Scientist: The target is a TIGR00725 family protein, with this sequence: MRVSVIGGSSIPPDTAAVAEELGIELAERGHTVVCGGLGGVMEAVCRGAREGGDGSETGDEAEPGDGVETIGILPTDRRTDANPHVTTPIATGLGHARNALVVMNGDAAIAVNGGPGTLSEIGLALAHGRPVAGLDTHDVEGVEAVDSPAAAAEYAERAVTETGPGP

The starting minibinder has this sequence: SKAKQDAKIAGMNKAEGEQHLKELYDSFLILKFFHDNFPGLNQKAAKAAIRTALDRVKKTAKDVFGGKPLPMEKEMEKVLQ

All structures and outcomes here are computed predictions, untested by experiment.

Does H20A improve affinity? The binder's His20, in helix 2, rests against the target's Pro116.

Colleague: No, predicted affinity drops sharply, and the parent sequence stays. The variant has no reliably modelled binding position, so its contacts are uncertain. Alanine may be too small to replace the histidine ring against the proline.

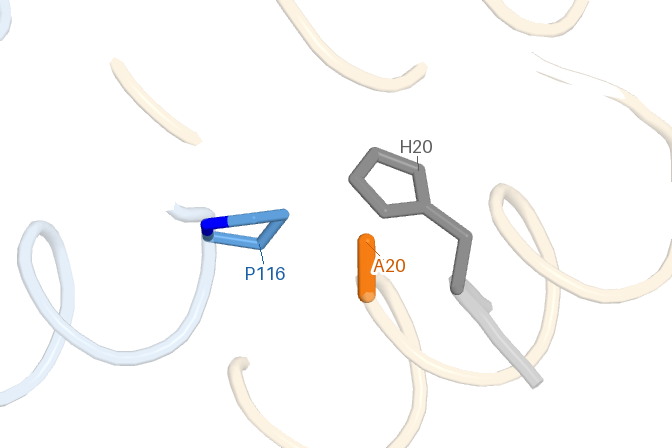
H20A beside target Pro116, with the old side chain in gray, the new one in orange and the target in blue. Only one of the repeated predictions is pictured each time, with dashes for its possible hydrogen bonds; only those that persist from model to model count as bonds in the text.

Scientist: What happens to binding in the A46L variant? Binder Ala46, in helix 3, only grazes target Gly123 and Ala127.

Colleague: It likely goes up, so A46L joins the parent sequence. Leu46 and its binder neighbour Ala45 both settle against target Ala127, although binder Ser27 loses contact with target Ser120. The longer nonpolar side chain probably fills space beside the target's small residues.

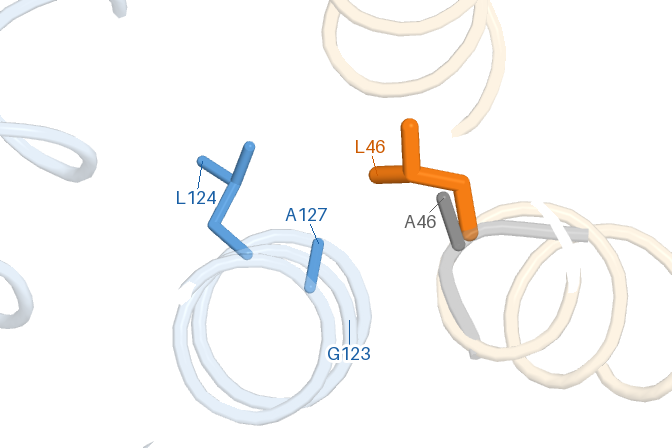
A46L with target Gly123, Leu124 and Ala127.

Scientist: Would R56Q be preferred over this parent sequence? Binder Arg56, in helix 3, lies against target His138 and hydrogen-bonds to it.

Colleague: Yes, it is predicted to bind better and is carried forward. Gln56 gives up the packing but keeps the hydrogen bond, and binder Thr52 gains one to the backbone of target Asp139. A shorter, neutral side chain may let the helix sit more comfortably against this target loop.

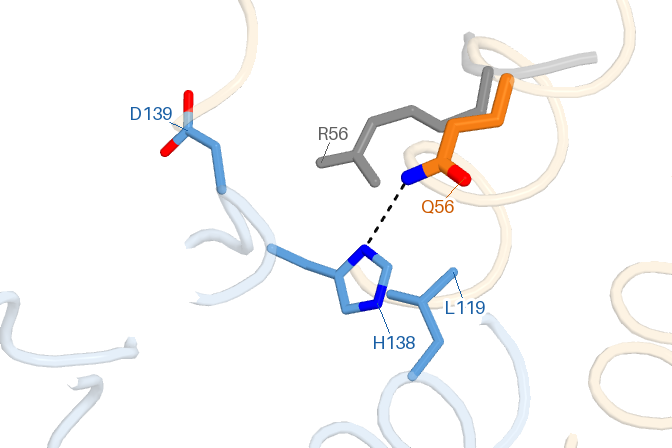
R56Q with target Leu119, His138 and Asp139.

Scientist: Suppose H20F replaces the binder histidine that touches target Pro116. What happens to binding?

Colleague: Predicted binding stays put, so His20 remains. Phenylalanine contacts the same proline. Taken with the alanine variant, this suggests that a ring's surface matters more here than histidine's polar atoms.

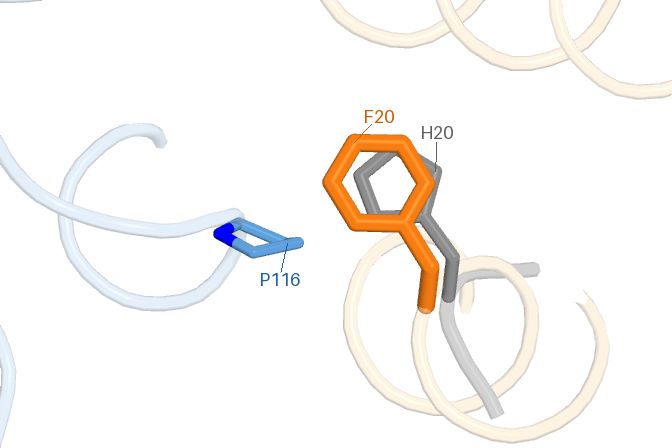
H20F beside target Pro116.

Scientist: Could you tell me whether E23T/L31F improves affinity? In binder helix 2, Glu23 touches target Pro116, while Leu31 touches target Ser120 and Gly123.

Colleague: No, computed affinity falls steeply, and neither mutation is kept. Both new residues retain those contacts, and binder Phe31 and Ile30 reach target Leu124. However, binder Ala45 leaves target Ala127, and binder Ser1 loses its backbone hydrogen bond with target Thr137. Phenylalanine might crowd the interface, or threonine's branching might strain the helix, but their effects cannot be separated.

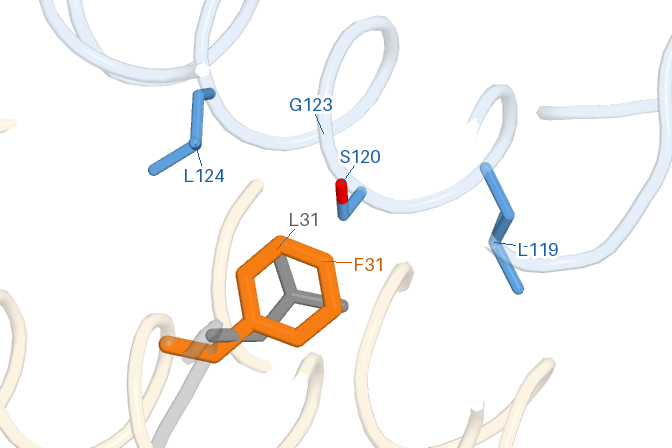
L31F with target Leu119, Ser120, Gly123 and Leu124.

Scientist: What happens to binding with L41V? Leu41, in a binder loop, sits against target Ala127 and His128.

Colleague: It likely stays put, and the parent sequence is unchanged. Valine keeps both contacts, while binder Phe34 picks up target Met104. A somewhat smaller hydrophobic residue seems sufficient here.

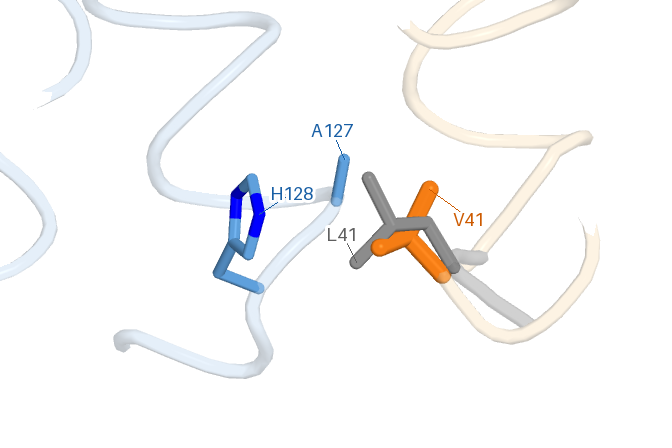
L41V with target Ala127 and His128.

Scientist: Would the L24W variant engage the target better than the parent sequence? Binder Leu24, in helix 2, contacts target Pro116.

Colleague: No, the parent sequence is predicted to bind better and is retained. Trp24 adds target Leu119 and His138 to its proline contact, but binder His20 comes off that proline, and binder Thr52 and Gln56 lose their hydrogen bonds to the target loop. The large ring appears to gain its contacts at its neighbours' expense.

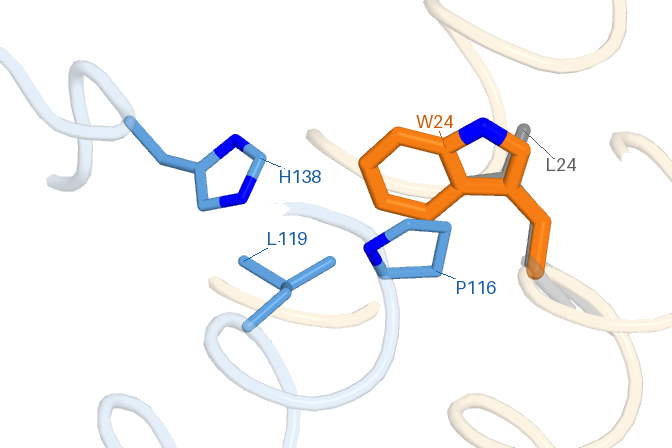
L24W with target Pro116, Leu119 and His138.

Scientist: Binder Ala53, in helix 3, scarcely reaches target Leu119. If A53F is introduced, what happens to binding?

Colleague: Predicted binding decreases, so alanine stays. Phe53 presses against target Pro116, Leu119 and Ser120, and binder Ser27 gains packing against the proline, while binder Leu31 loses target Gly123. There may be too little room for a ring without disturbing the fit of helix 2.

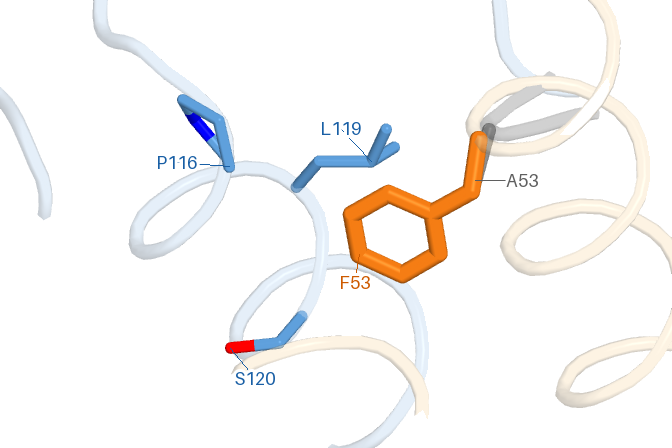
A53F with target Pro116, Leu119 and Ser120.

Scientist: Does K74S improve affinity? Binder Lys74, in helix 4, has no lasting contact with the target.

Colleague: No, modelled affinity is steady, and the mutation is left out. Serine makes no consistent contact either, which probably explains the indifference.

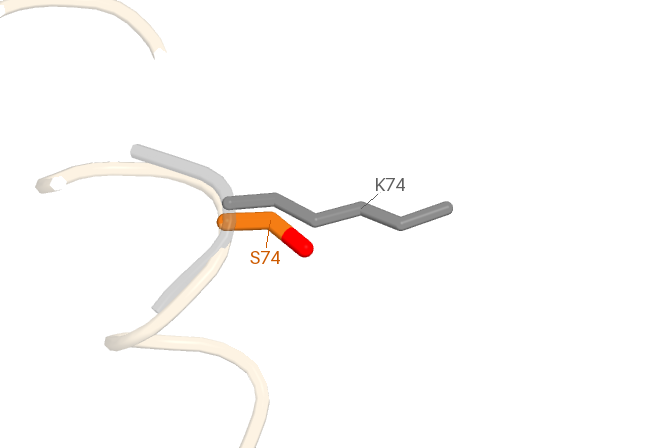
K74S, with no target residue near enough to be drawn.

Scientist: What happens to binding in the T52Y variant? Binder Thr52, in helix 3, touches target Leu119 and Val140 and hydrogen-bonds to the backbone of target Asp139.

Colleague: It likely holds level, so threonine stays. Tyr52 lies across target Leu119, His138, Asp139 and Val140. It trades the backbone hydrogen bond for one to that histidine, while binder Gln56 loses its own. The gains and losses may roughly cancel.

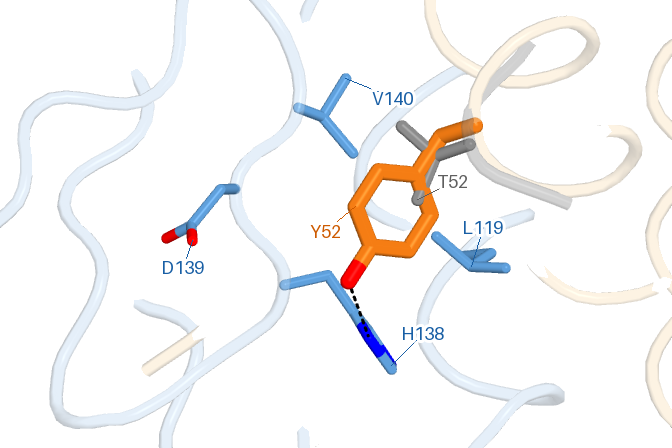
T52Y with target Leu119, His138, Asp139 and Val140.

Scientist: Would T52F, replacing that same hydrogen-bonded threonine, be preferred over the parent sequence?

Colleague: No, the parent sequence is expected to bind better, and it stands. Phenylalanine touches the same target residues as tyrosine, and binder Gln56 again loses its hydrogen bond, as does binder Ser1. Lacking a hydroxyl, this ring offers no replacement bond, which plausibly explains why it fares worse.

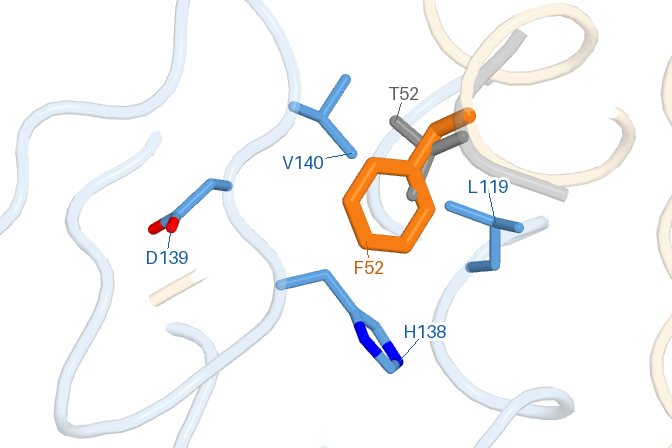
T52F with target Leu119, His138, Asp139 and Val140.

Scientist: Say L41R replaces the binder's loop leucine against target Ala127 and His128. What happens to binding?

Colleague: Predicted binding decreases greatly, so Leu41 remains. Arginine touches and hydrogen-bonds to target His128 but loses target Ala127. Since valine keeps both contacts and is tolerated, this spot seems to suit a compact nonpolar group much better than a long, charged one.

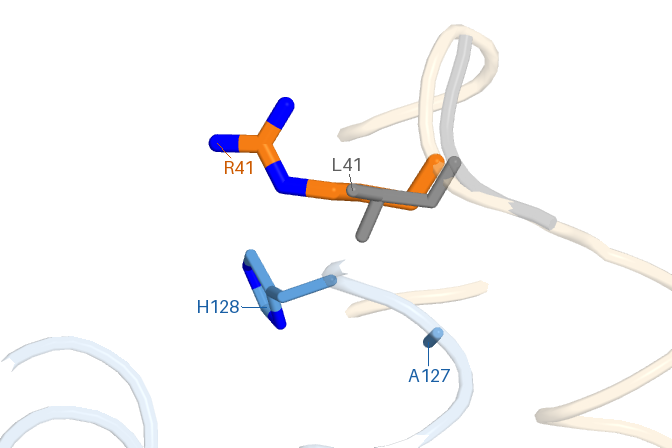
L41R with target Ala127 and His128.

Scientist: Can you tell me whether E23Y/I30L improves affinity? In binder helix 2, Glu23 contacts target Pro116, and Ile30 contacts target His96.

Colleague: No, predicted affinity is about the same, and the pair is not adopted. Tyr23 stays on the proline, while Leu30 spreads over target His96, Ala97, Ser120 and Leu124. Binder Asp26 engages target His96 and binder Phe34 reaches target Met104, but binder Thr52 loses its hydrogen bond. That loss might offset the added packing, though neither mutation's share is clear.

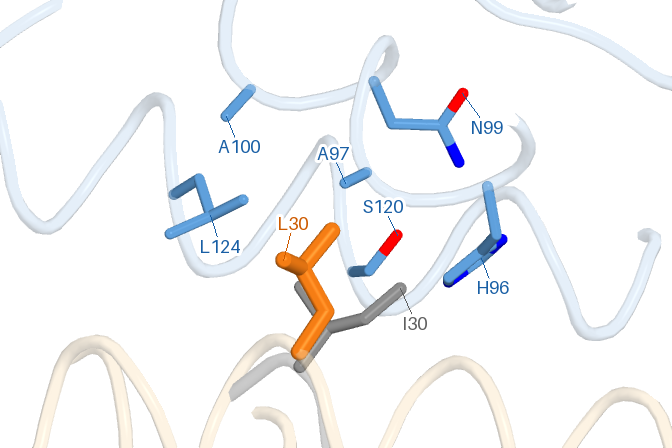
I30L with target His96, Ala97, Asn99, Ala100, Ser120 and Leu124.

Scientist: What happens to binding with Q5E? Binder Gln5, in helix 1, leans on target His138.

Colleague: It likely stays put, so the parent sequence keeps glutamine. Glutamate only brushes the histidine, suggesting that this contact contributes little.

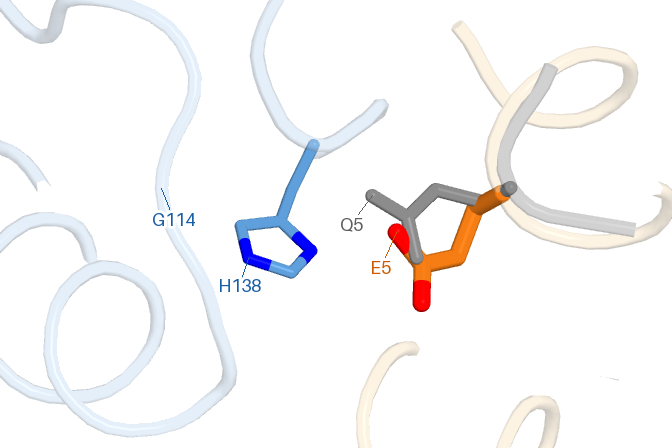
Q5E with target Gly114 and His138.

Scientist: Would L31T be preferred over the parent sequence? Binder Leu31 lies against Ser120 and Gly123 on a target helix.

Colleague: No, the parent sequence has better predicted binding and is kept. Thr31 hardly reaches target Ser120 and loses the glycine, although binder Leu46 gains target Leu124. Glycine leaves a hollow on a helix surface, and threonine is probably too short to fill it.

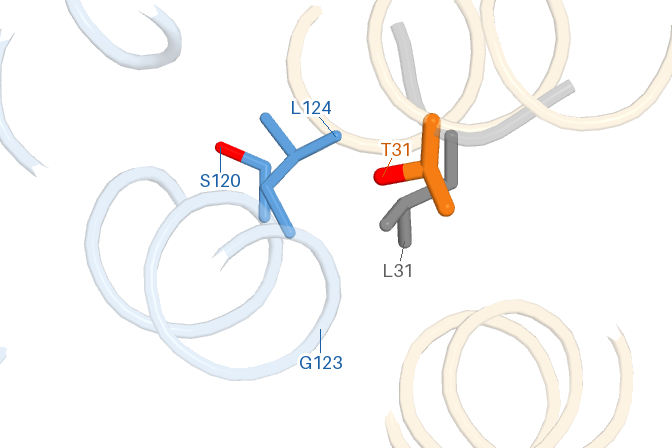
L31T with target Ser120, Gly123 and Leu124.

Scientist: Consider T52N, where the binder's threonine meets target Leu119, Val140 and the Asp139 backbone. What happens to binding?

Colleague: Computed binding is essentially unchanged, and Thr52 stays. Asparagine reproduces both the packing and the hydrogen bond, though binder Ser1 loses its bond with target Thr137. Together with tyrosine and phenylalanine, this suggests that the position benefits from hydrogen bonding to the target loop.

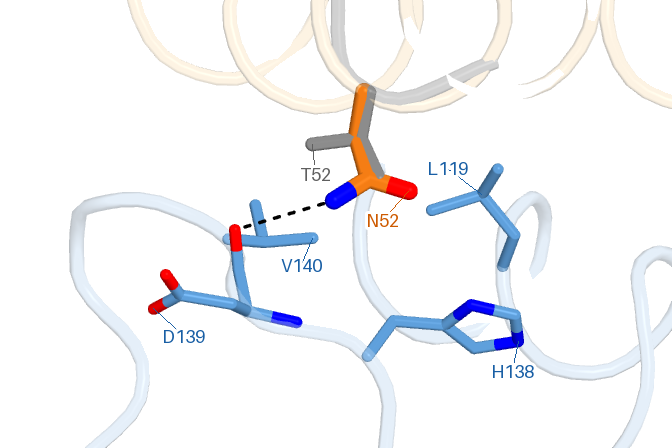
T52N with target Leu119, His138, Asp139 and Val140.

Scientist: Does S27A/I30L improve affinity? In binder helix 2, Ser27 hydrogen-bonds to the backbone of target Pro116, and Ile30 touches target His96.

Colleague: Yes, predicted affinity improves, and both mutations enter the parent sequence. Ala27 exchanges the hydrogen bond for packing against the proline, and Leu30 contacts target His96, Ala97 and Leu124. Binder Asp26 gains packing and a backbone hydrogen bond with target His96, while binder Phe34 reaches target Met104. Both new residues generally favor helices more than those they replace, which may help alongside the broader packing. I30L brings no net gain when paired with E23Y, and neither mutation here appears alone, so the credit belongs to the pair.

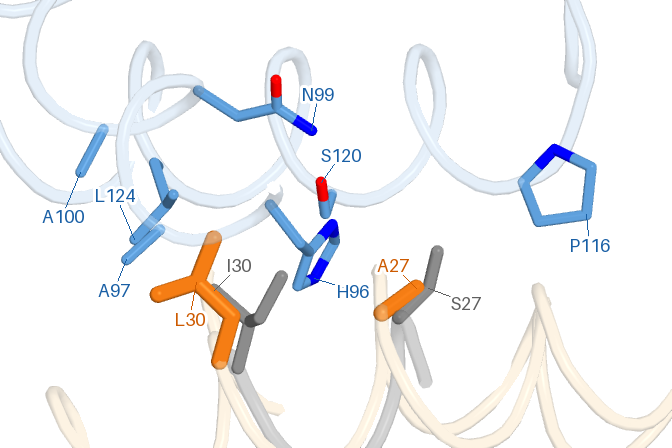
S27A/I30L with target His96, Ala97, Asn99, Ala100, Pro116, Ser120 and Leu124.

Scientist: What happens to binding in the L24F variant, which replaces the binder leucine against target Pro116?

Colleague: It likely goes down, so leucine stays. Phe24 touches target Pro116 and Leu119, but binder His20 and Ala27 both lose the proline, and hydrogen bonds near the binder's N-terminus rearrange. As with tryptophan, an aromatic ring here seems to crowd out its neighbours.

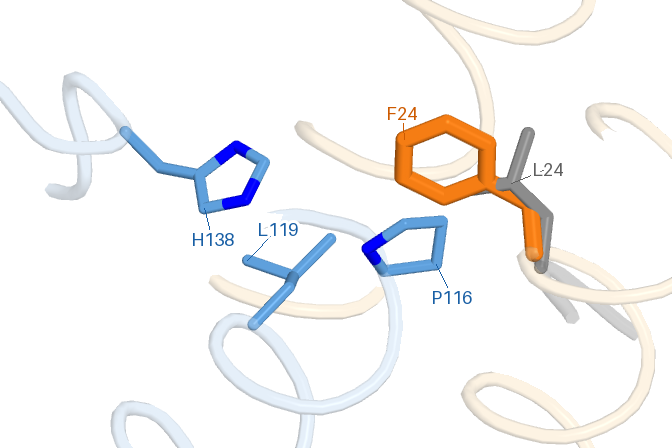
L24F with target Pro116, Leu119 and His138.

Scientist: Which sequence comes out best overall?

Colleague: The one carrying S27A/I30L/A46L/R56Q. It is predicted to bind far better than the start, with a confidently modelled interface. Its sequence is: SKAKQDAKIAGMNKAEGEQHLKELYDAFLLLKFFHDNFPGLNQKALKAAIRTALDQVKKTAKDVFGGKPLPMEKEMEKVLQ

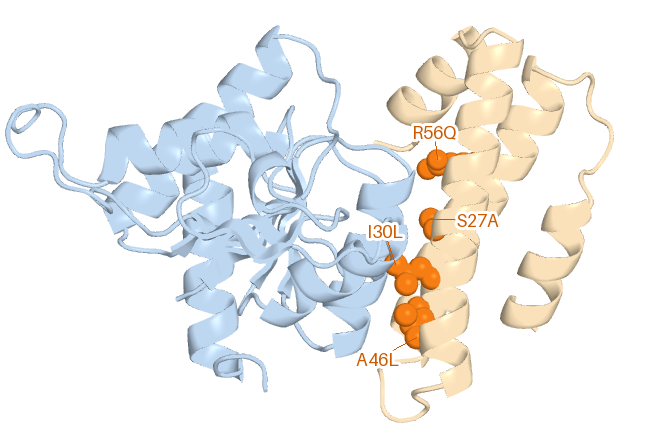
The whole final complex, with the target in pale blue, the binder in pale orange and the side chains that differ from the start as orange spheres.

Scientist: So what does this target want from a binder?

Colleague: The predictions favor closely fitted, largely nonpolar packing along the target's helices. Around target Pro116, that means a ring at binder position 20 and leucine at 24, with alanine at 27 paired with leucine at 30, which extends toward target His96 and Leu124. Binder Leu31 covers target Gly123, and binder Phe34 lies over target Ala100 and Met104. Near target Ala127, they favor leucine at binder position 46 and leucine or valine at 41.

Along the target loop from Asp136 to Val140, they favor polar partners: glutamine at binder position 56, and threonine, asparagine or tyrosine at 52. Binder Lys4 adds a salt bridge to target Asp136.

They argue against alanine at binder position 20, threonine at 31, the E23T/L31F pair, arginine at 41, aromatic rings at 24, and phenylalanine at 52 or 53. Touching more of the target does not ensure better predicted binding, especially when a bulky side chain costs its neighbours their contacts.